# Fitting a minibinder to NSE1

How does a small protein grip a surface where greasy side chains lie among polar and charged ones? It must cover the first kind without stranding the second away from water. Here the surface belongs to the non-structural maintenance of chromosomes element 1 (NSE1) homolog of Diacronema lutheri, and the binder has 63 residues. Every structure and binding effect below is computed, not measured.

Target: MVHDMHRAMLQSLLGAGEVSEDEMLALTRQLVDIYRADLATSRYRRYTSAAVNGAMVDDCVNEINHQLEFLALKVAKAHCASDGAFHYALVNLVHDDHANKGHTFMPAQIALFAKVRDEIEQNEEGAAATGVASIDVMGAENLRLDLGQGLKMDDALYQTTIEKLIAQRWLEVGGDDESEIRLGPRSVLQAQY

Starting binder: MTKKEKLKKIFKDYEFDSNLIPRNAKRVAKSKSKKYKITPEELEELYKQISKQFKYLFGPIFN

Predicted structure:
């Protein structure tokens, strides 16, 4: 069993979607401080705010992942080329877009994301030019016209969908004047499993 | 600030769907049942164990 500090860390990752390594260090430092008295009387008494570093973060992640294995979940760590840093996210090892998004997105929104992701992954020209695969904003909007039967998306729903996917870090905007859409860190981490 | 107030700041405003645990537990149990070729009684016990672990990890921590 893990400490309530580990449970708080896991639940923070769920709410945030993903965090950078610097955000993870800051989160770990805050939680260790909050749970200082409780940790001091536990097998985690070496977890102090002054001792927080990458090795302690990884130790916490390993403890959490032992508990998540039975659930086919994992706190993943991967290098993200877009910013050159490591990121952490809770990922689902049973691959299903509905499992990852079905609690906050409607079917049409999930279908749009799948189309955008597939188009980004097929765009080798974008990857060669920037080192990061992307599509243009107009190309992404046009994909709503081919979501499949029974799925419709008007302009307002499209805008809400893109904003929500960016806010939850599934997508991100890049390029000059925000003209390109690329996979966000959460999508990058999920794709590796 | 109290422990609860500090934790509330860290968690930010997010929507938690109370049906998340049963939906994911059912999906995981089905995936494992295909992998291990288990009986219906074993599947029900597996679902209960997965649900218990979900509730442990993702249940309330504001005490």
């Amino acid at each position: 069993m893990v400490h309530d500090m580990h449970r708080a860390m896991l639940q923070s990752l769920l709410g945030a979607g993903e965090v950078s390594e610097d955000e993870m260090l800051a989160l770990t430092r805050q939680l260790v401080d909050i749970y200082r008295a409780d940790l001091a009387t536990s097998r985690y008494r070496r977890y102090t705010s002054a001792a927080v570093n990458g090795a302690m973060v990884d130790d916490c992640v390993n403890e959490i992942n032992h508990q998540l294995e039975f659930l086919a979940l994992k706190v993943a760590k991967a290098h993200c080329a877009s910013d050159g840093a490591f990121h952490y996210a809770l990922v689902n090892l049973v691959h299903d877009d509905h499992a990852n998004k079905g609690h906050t997105f409607m079917p049409a929104q999930i279908a749009l994301f799948a189309k955008v992701r597939d188009e980004i992954e097929q765009n080798e020209e974008g990857a060669a030019a920037t080192g990061v695969a992307s599509i243009d904003v107009m190309g992404a909007e046009n994909l709503r016209l081919d979501l499949g039967q029974g799925l419709k998306m008007d302009d307002a729903l499209y805008q809400t969908t893109i904003e929500k996917l960016i806010a939850q870090r599934w997508l991100e905007v890049g390029g000059d004047d925000e003209s390109e859409i690329r996979l966000g860190p959460r999508s990058v981490l999920q794709a590796q499993y | 600030m109290t422990k609860k107030e500090k934790l509330k700041k860290i968690f930010k405003d997010y929507e938690f769907d109370s049906n998340l645990i049963p939906r994911n537990a059912k999906r995981v149990a089905k995936s494992k049942s295909k992998k291990y070729k288990i009986t219906p009684e074993e599947l029900e016990e597996l679902y209960k164990q997965i649900s218990k672990q979900f509730k442990y990890l993702f249940g309330p921590i504001f005490n």

Mutations are always in the binder. Each mutant is built on and compared with the template, the best design so far.

## Helix 3 and its surroundings

Problem: Say we engineer L46→A and F54→V into the binder. Gain, loss, or no real change in binding?

Solution: A large predicted loss. In the template, helix 3 rests L46 on target F70 and F54 on target L71 and L73. The mutant has no reliable pose. Both replacements are smaller and probably leave this hydrophobic patch poorly covered, though their effects cannot be separated.

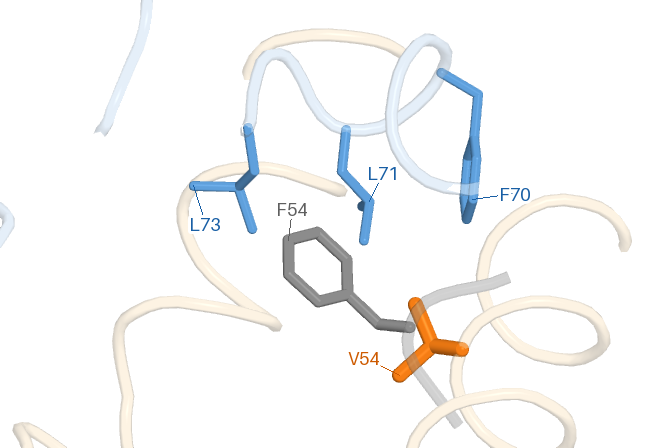
F54→V near target F70, L71 and L73, with the old side chain gray, the new one orange and target residues blue. In every panel, a dashed line is a polar contact in that particular model; the text follows the consensus of the predictions, so the two can differ.

Problem: Could you check whether the I50→V, Y56→R mutant is a better binder than the template?

Solution: They are predicted to be on par, so the template stays. V50 still touches target F70. R56 loses the tyrosine's packing on target R7 and hydrogen bond to target V2, but keeps the backbone bond to target R7. Binder R27 gains hydrogen bonds to target N92 and V94, perhaps compensating.

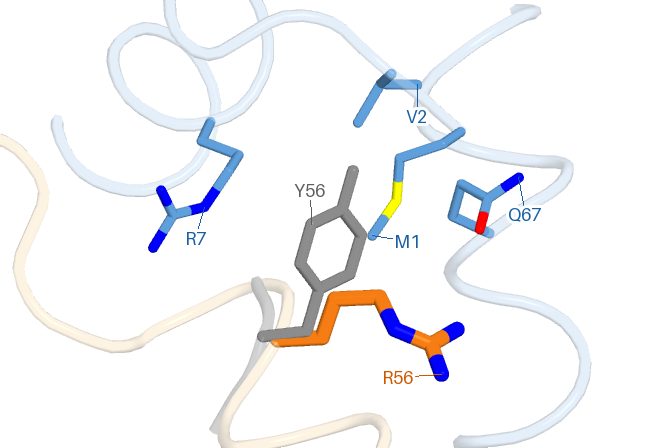
Y56→R beside target M1, V2, R7 and Q67.

Problem: Would the binder bind better or worse after R27→K?

Solution: Worse, the prediction says. From helix 2, R27 forms a salt bridge with target D96 and lies against target V94 and A99. With lysine, the pose is uncertain. The charge survives, so arginine's longer reach and flat, hydrogen-bonding tip probably matter.

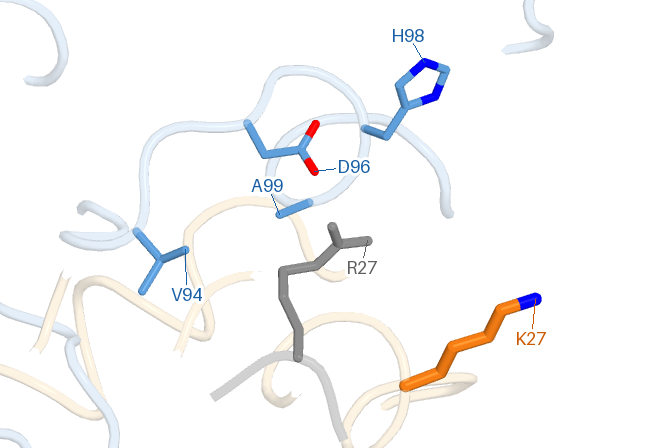
R27→K, overlaid on the template's pose, near target V94, D96, H98 and A99.

Problem: Does the F11→L, I61→P mutant gain or lose affinity?

Solution: It loses much of its predicted affinity. Binder F11 covers target A8, Q11 and S12, while I61, in the final loop, meets target R7, A8 and Q11. No convincing complex emerges for the mutant. Leucine offers less surface and proline constrains the backbone, so either could be responsible.

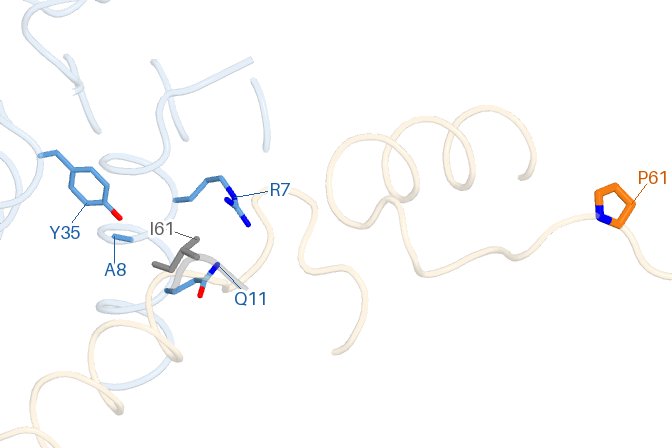
I61→P, overlaid on the template's pose, near target R7, A8, Q11 and Y35.

Problem: If I50→L and G59→T are made, does binding suffer?

Solution: No, predicted binding improves, and this mutant becomes the template. L50 touches target L71 as well as F70, plausibly filling the patch better. T59 keeps glycine's backbone hydrogen bonds to target R7 and Q11. Nearby, binder I61 gains a backbone bond to target Q11, while P60 loses its bond to target R7. Neither mutation can take the credit alone.

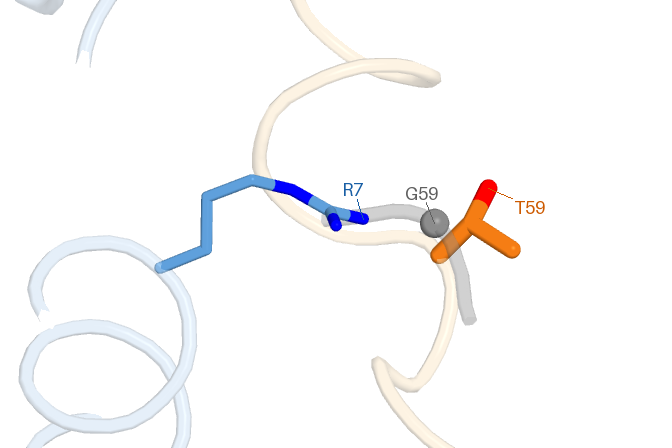
G59→T beside target R7.

## The rim and the loops

Problem: For L20→E, which way does binding move, if at all?

Solution: Upward: predicted binding improves, and E20 joins the template. L20, in helix 2, has no consistent target contact, and the glutamate only grazes target G102 and H103. A charged group may suit this rim better than a hydrophobic one, but such faint contacts do not explain the gain.

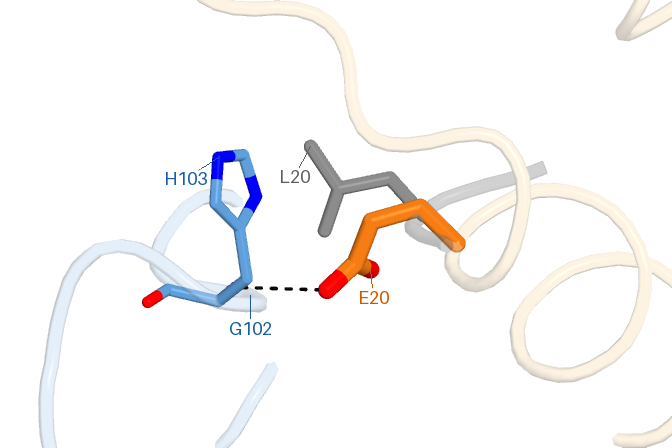
L20→E near target G102 and H103.

Problem: Suppose we introduce E15→D and L57→F. Gain, loss, or no real change?

Solution: A large loss is predicted. Binder E15 only brushes target H103 and T104, whereas L57 nestles against target L10 and Q67, its backbone bonded to target Q11. The mutant finds no dependable pose. Crowding by the phenyl ring is the likelier cause, though it is not tested alone.

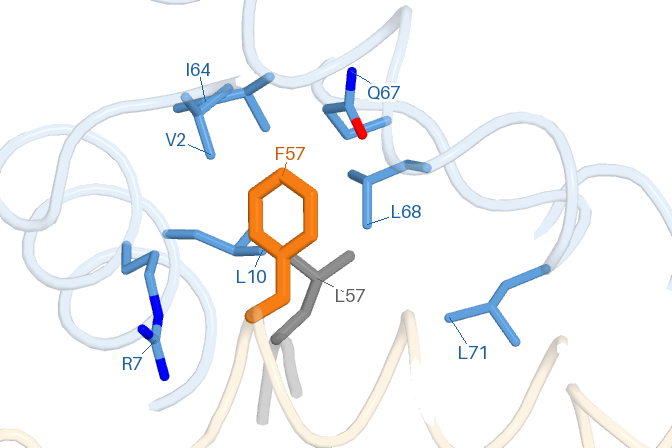
L57→F among target R7, L10, Q67, L68 and L71.

Problem: Is the R23→E, I61→V mutant a better binder than the template?

Solution: No, they are on par in the prediction, and the template stands. Binder R23 skims target H98, G102 and H103, and E23 makes no lasting contact. V61 gives up packing on target D4 and Q11, but still touches target R7 and A8 and keeps the backbone bond to target Q11. A smaller branched residue seems sufficient.

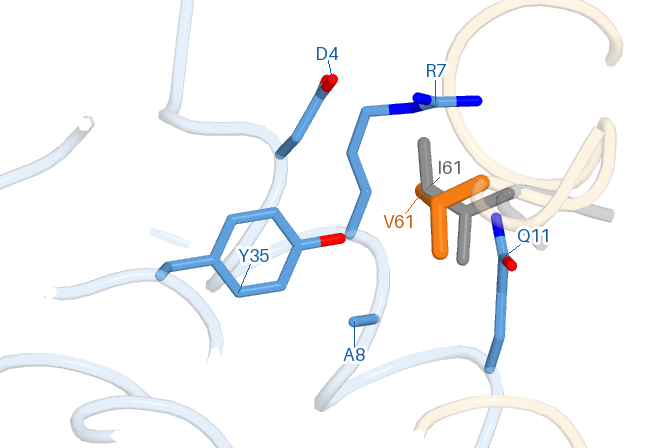
I61→V beside target D4, R7, A8 and Q11.

Problem: Would binding be better or worse after Y14→F and I61→V?

Solution: Far worse, by prediction. Y14, in the loop after helix 1, lies against target Q11, L14 and G15, and the mutant cannot be placed with confidence. Since V61 is tolerated in the previous mutant, suspicion falls on losing the tyrosine hydroxyl, although the contacts reveal no partner for it.

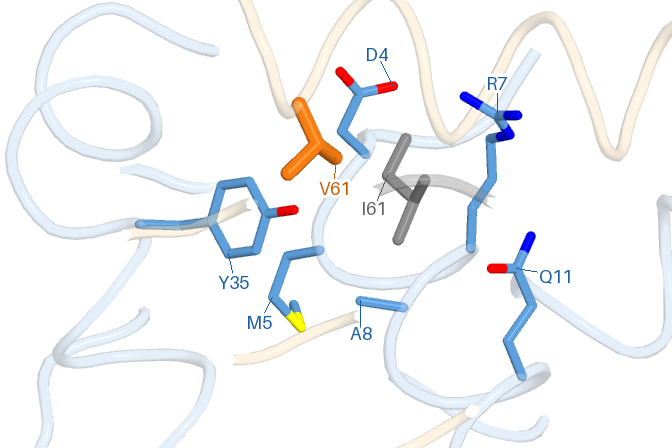
I61→V, overlaid on the template's pose, near target D4, R7, A8 and Q11.

## Along the helices and their ends

Problem: Does the Q53→A mutant gain or lose affinity?

Solution: Neither; predicted affinity is conserved, and the template keeps Q53. This helix 3 glutamine hydrogen-bonds to target Q67, including its backbone, and touches target L71. Alanine retains only the L71 contact. Those bonds may do little more than repay the cost of displacing water.

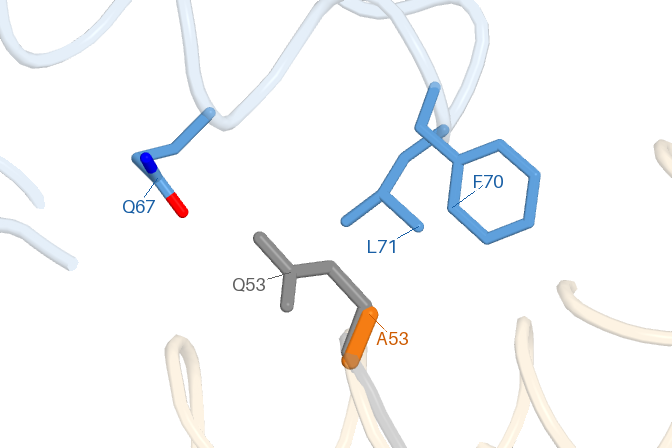
Q53→A beside target Q67, F70 and L71.

Problem: If I10→P is made, does binding suffer?

Solution: Yes, predicted binding suffers badly. Binder I10 leans on target Q30, and the proline mutant has no trustworthy pose. Proline lacks the backbone NH that a helix uses, so it probably distorts helix 1.

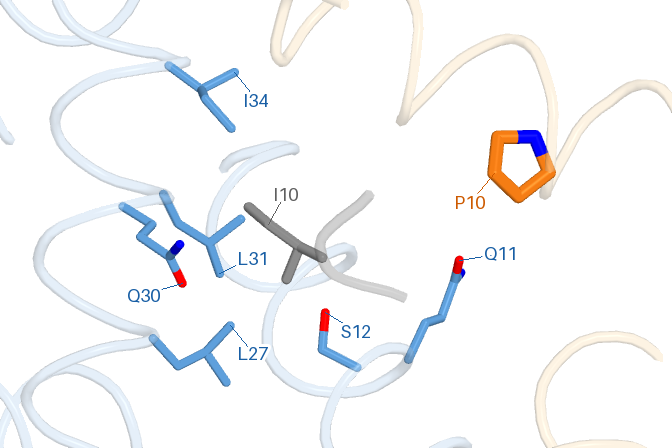
I10→P, overlaid on the template's pose, near target L27, Q30, L31 and I34.

Problem: For Y14→F with Q53→N, what is the direction of any change in binding?

Solution: Steeply downward, in the prediction. With no settled pose, neither Y14's packing around target G15 nor Q53's bonds to target Q67 have a clear replacement. Alanine is tolerated at 53 and both F14 mutants fare badly, which again implicates position 14 without clearing asparagine.

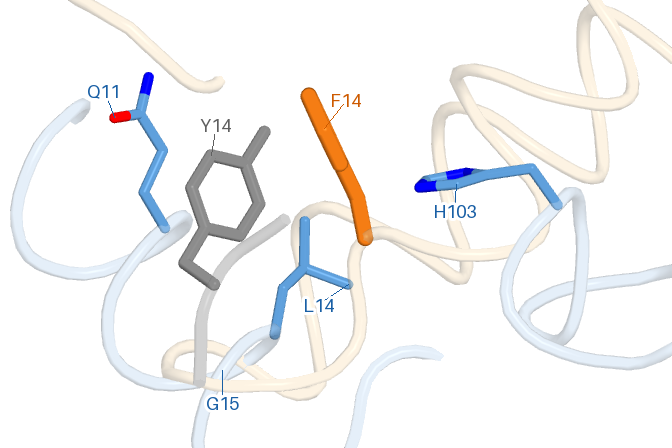
Y14→F, overlaid on the template's pose, near target Q11, L14, G15 and H103.

Problem: Say we build in R23→Q and I61→W. Gain, loss, or no real change?

Solution: A large predicted loss, with no reliable pose. Binder R23 is peripheral and tolerates glutamate, while I61 fits against target D4, R7, A8 and Q11. Tryptophan's bulk is therefore the more plausible cause.

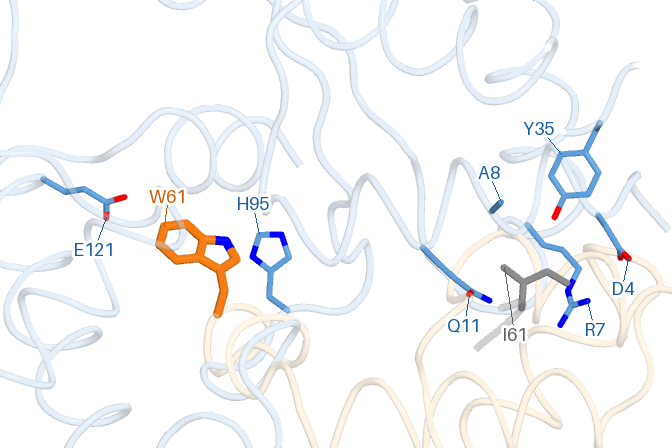
I61→W, overlaid on the template's pose, near target D4, R7, A8, Q11 and Y35.

Problem: Please check R27→K on the present template: is it the better binder?

Solution: No, it is predicted to be much poorer. R27 here hydrogen-bonds to target N92 and the backbone of target V94, and lysine again leaves the pose unresolved. Its single amino group probably cannot reproduce arginine's spread of donors.

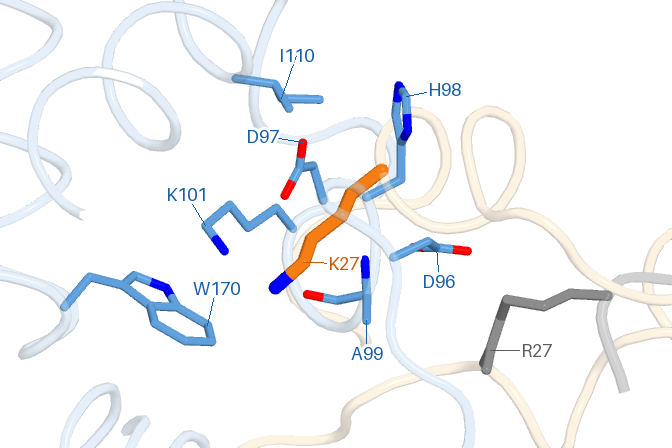
R27→K, overlaid on the template's pose, near target D96, D97, H98 and A99.

Problem: Would the binder bind better or worse after F11→L and N24→K?

Solution: Better, as modelled, and both mutations enter the template. Binder L11 keeps target Q11 and S12 but releases A8. K24 grazes target A99, whereas N24 has no steady contact. Binder D13 now touches target G15, and R27 trades its bond to target N92 for packing on target H98. These shifts single out neither mutation, but leucine's acceptability suggests that proline drives the earlier F11→L, I61→P loss.

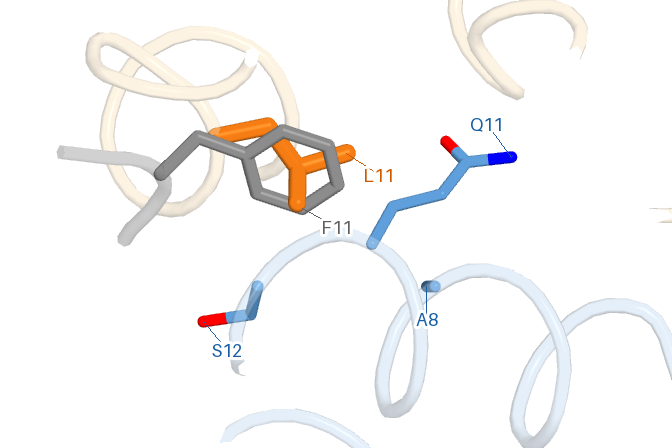
F11→L beside target A8, Q11 and S12.

## The whole interface

The best design carries F11→L, L20→E, N24→K, I50→L and G59→T. It has a confident pose and is predicted to bind far better than the starting binder.

Final binder: MTKKEKLKKILKDYEFDSNEIPRKAKRVAKSKSKKYKITPEELEELYKQLSKQFKYLFTPIFN

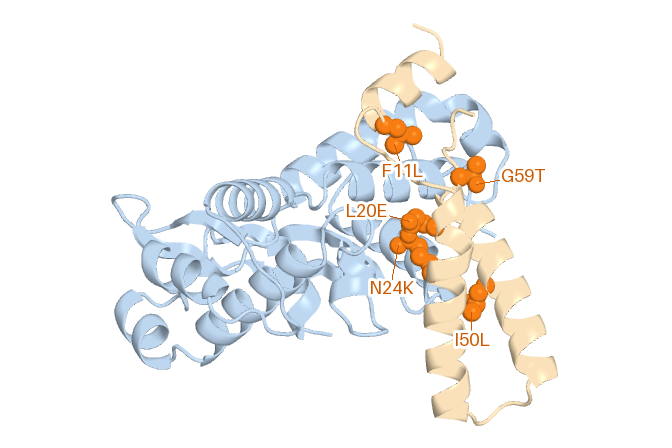
The final complex, with the target pale blue, the binder pale orange and side chains that differ from the start as orange spheres.

What does this target want? The predictions favor hydrophobic cover for target F70 and L71 from binder L46, L50 and F54, with L57 and F58 nearby and F58 reaching target L10, L14 and L73. The binder's backbone around 56–61 bonds to target R7 and Q11, and position 61 suits isoleucine or valine. Helix 1 rests on target I34 and Y35, with binder K3 pairing with target D38.

The predictions also favor arginine at 27, beside target D96, tyrosine at 14 and glutamate at 20, while positions 23, 53 and 56 allow some substitution. They argue against proline at 10 and lysine at 27. Less certainly, because these mutations come in pairs, they discourage shrinking 46 and 54 together, phenylalanine at 14 or 57, and proline or tryptophan at 61.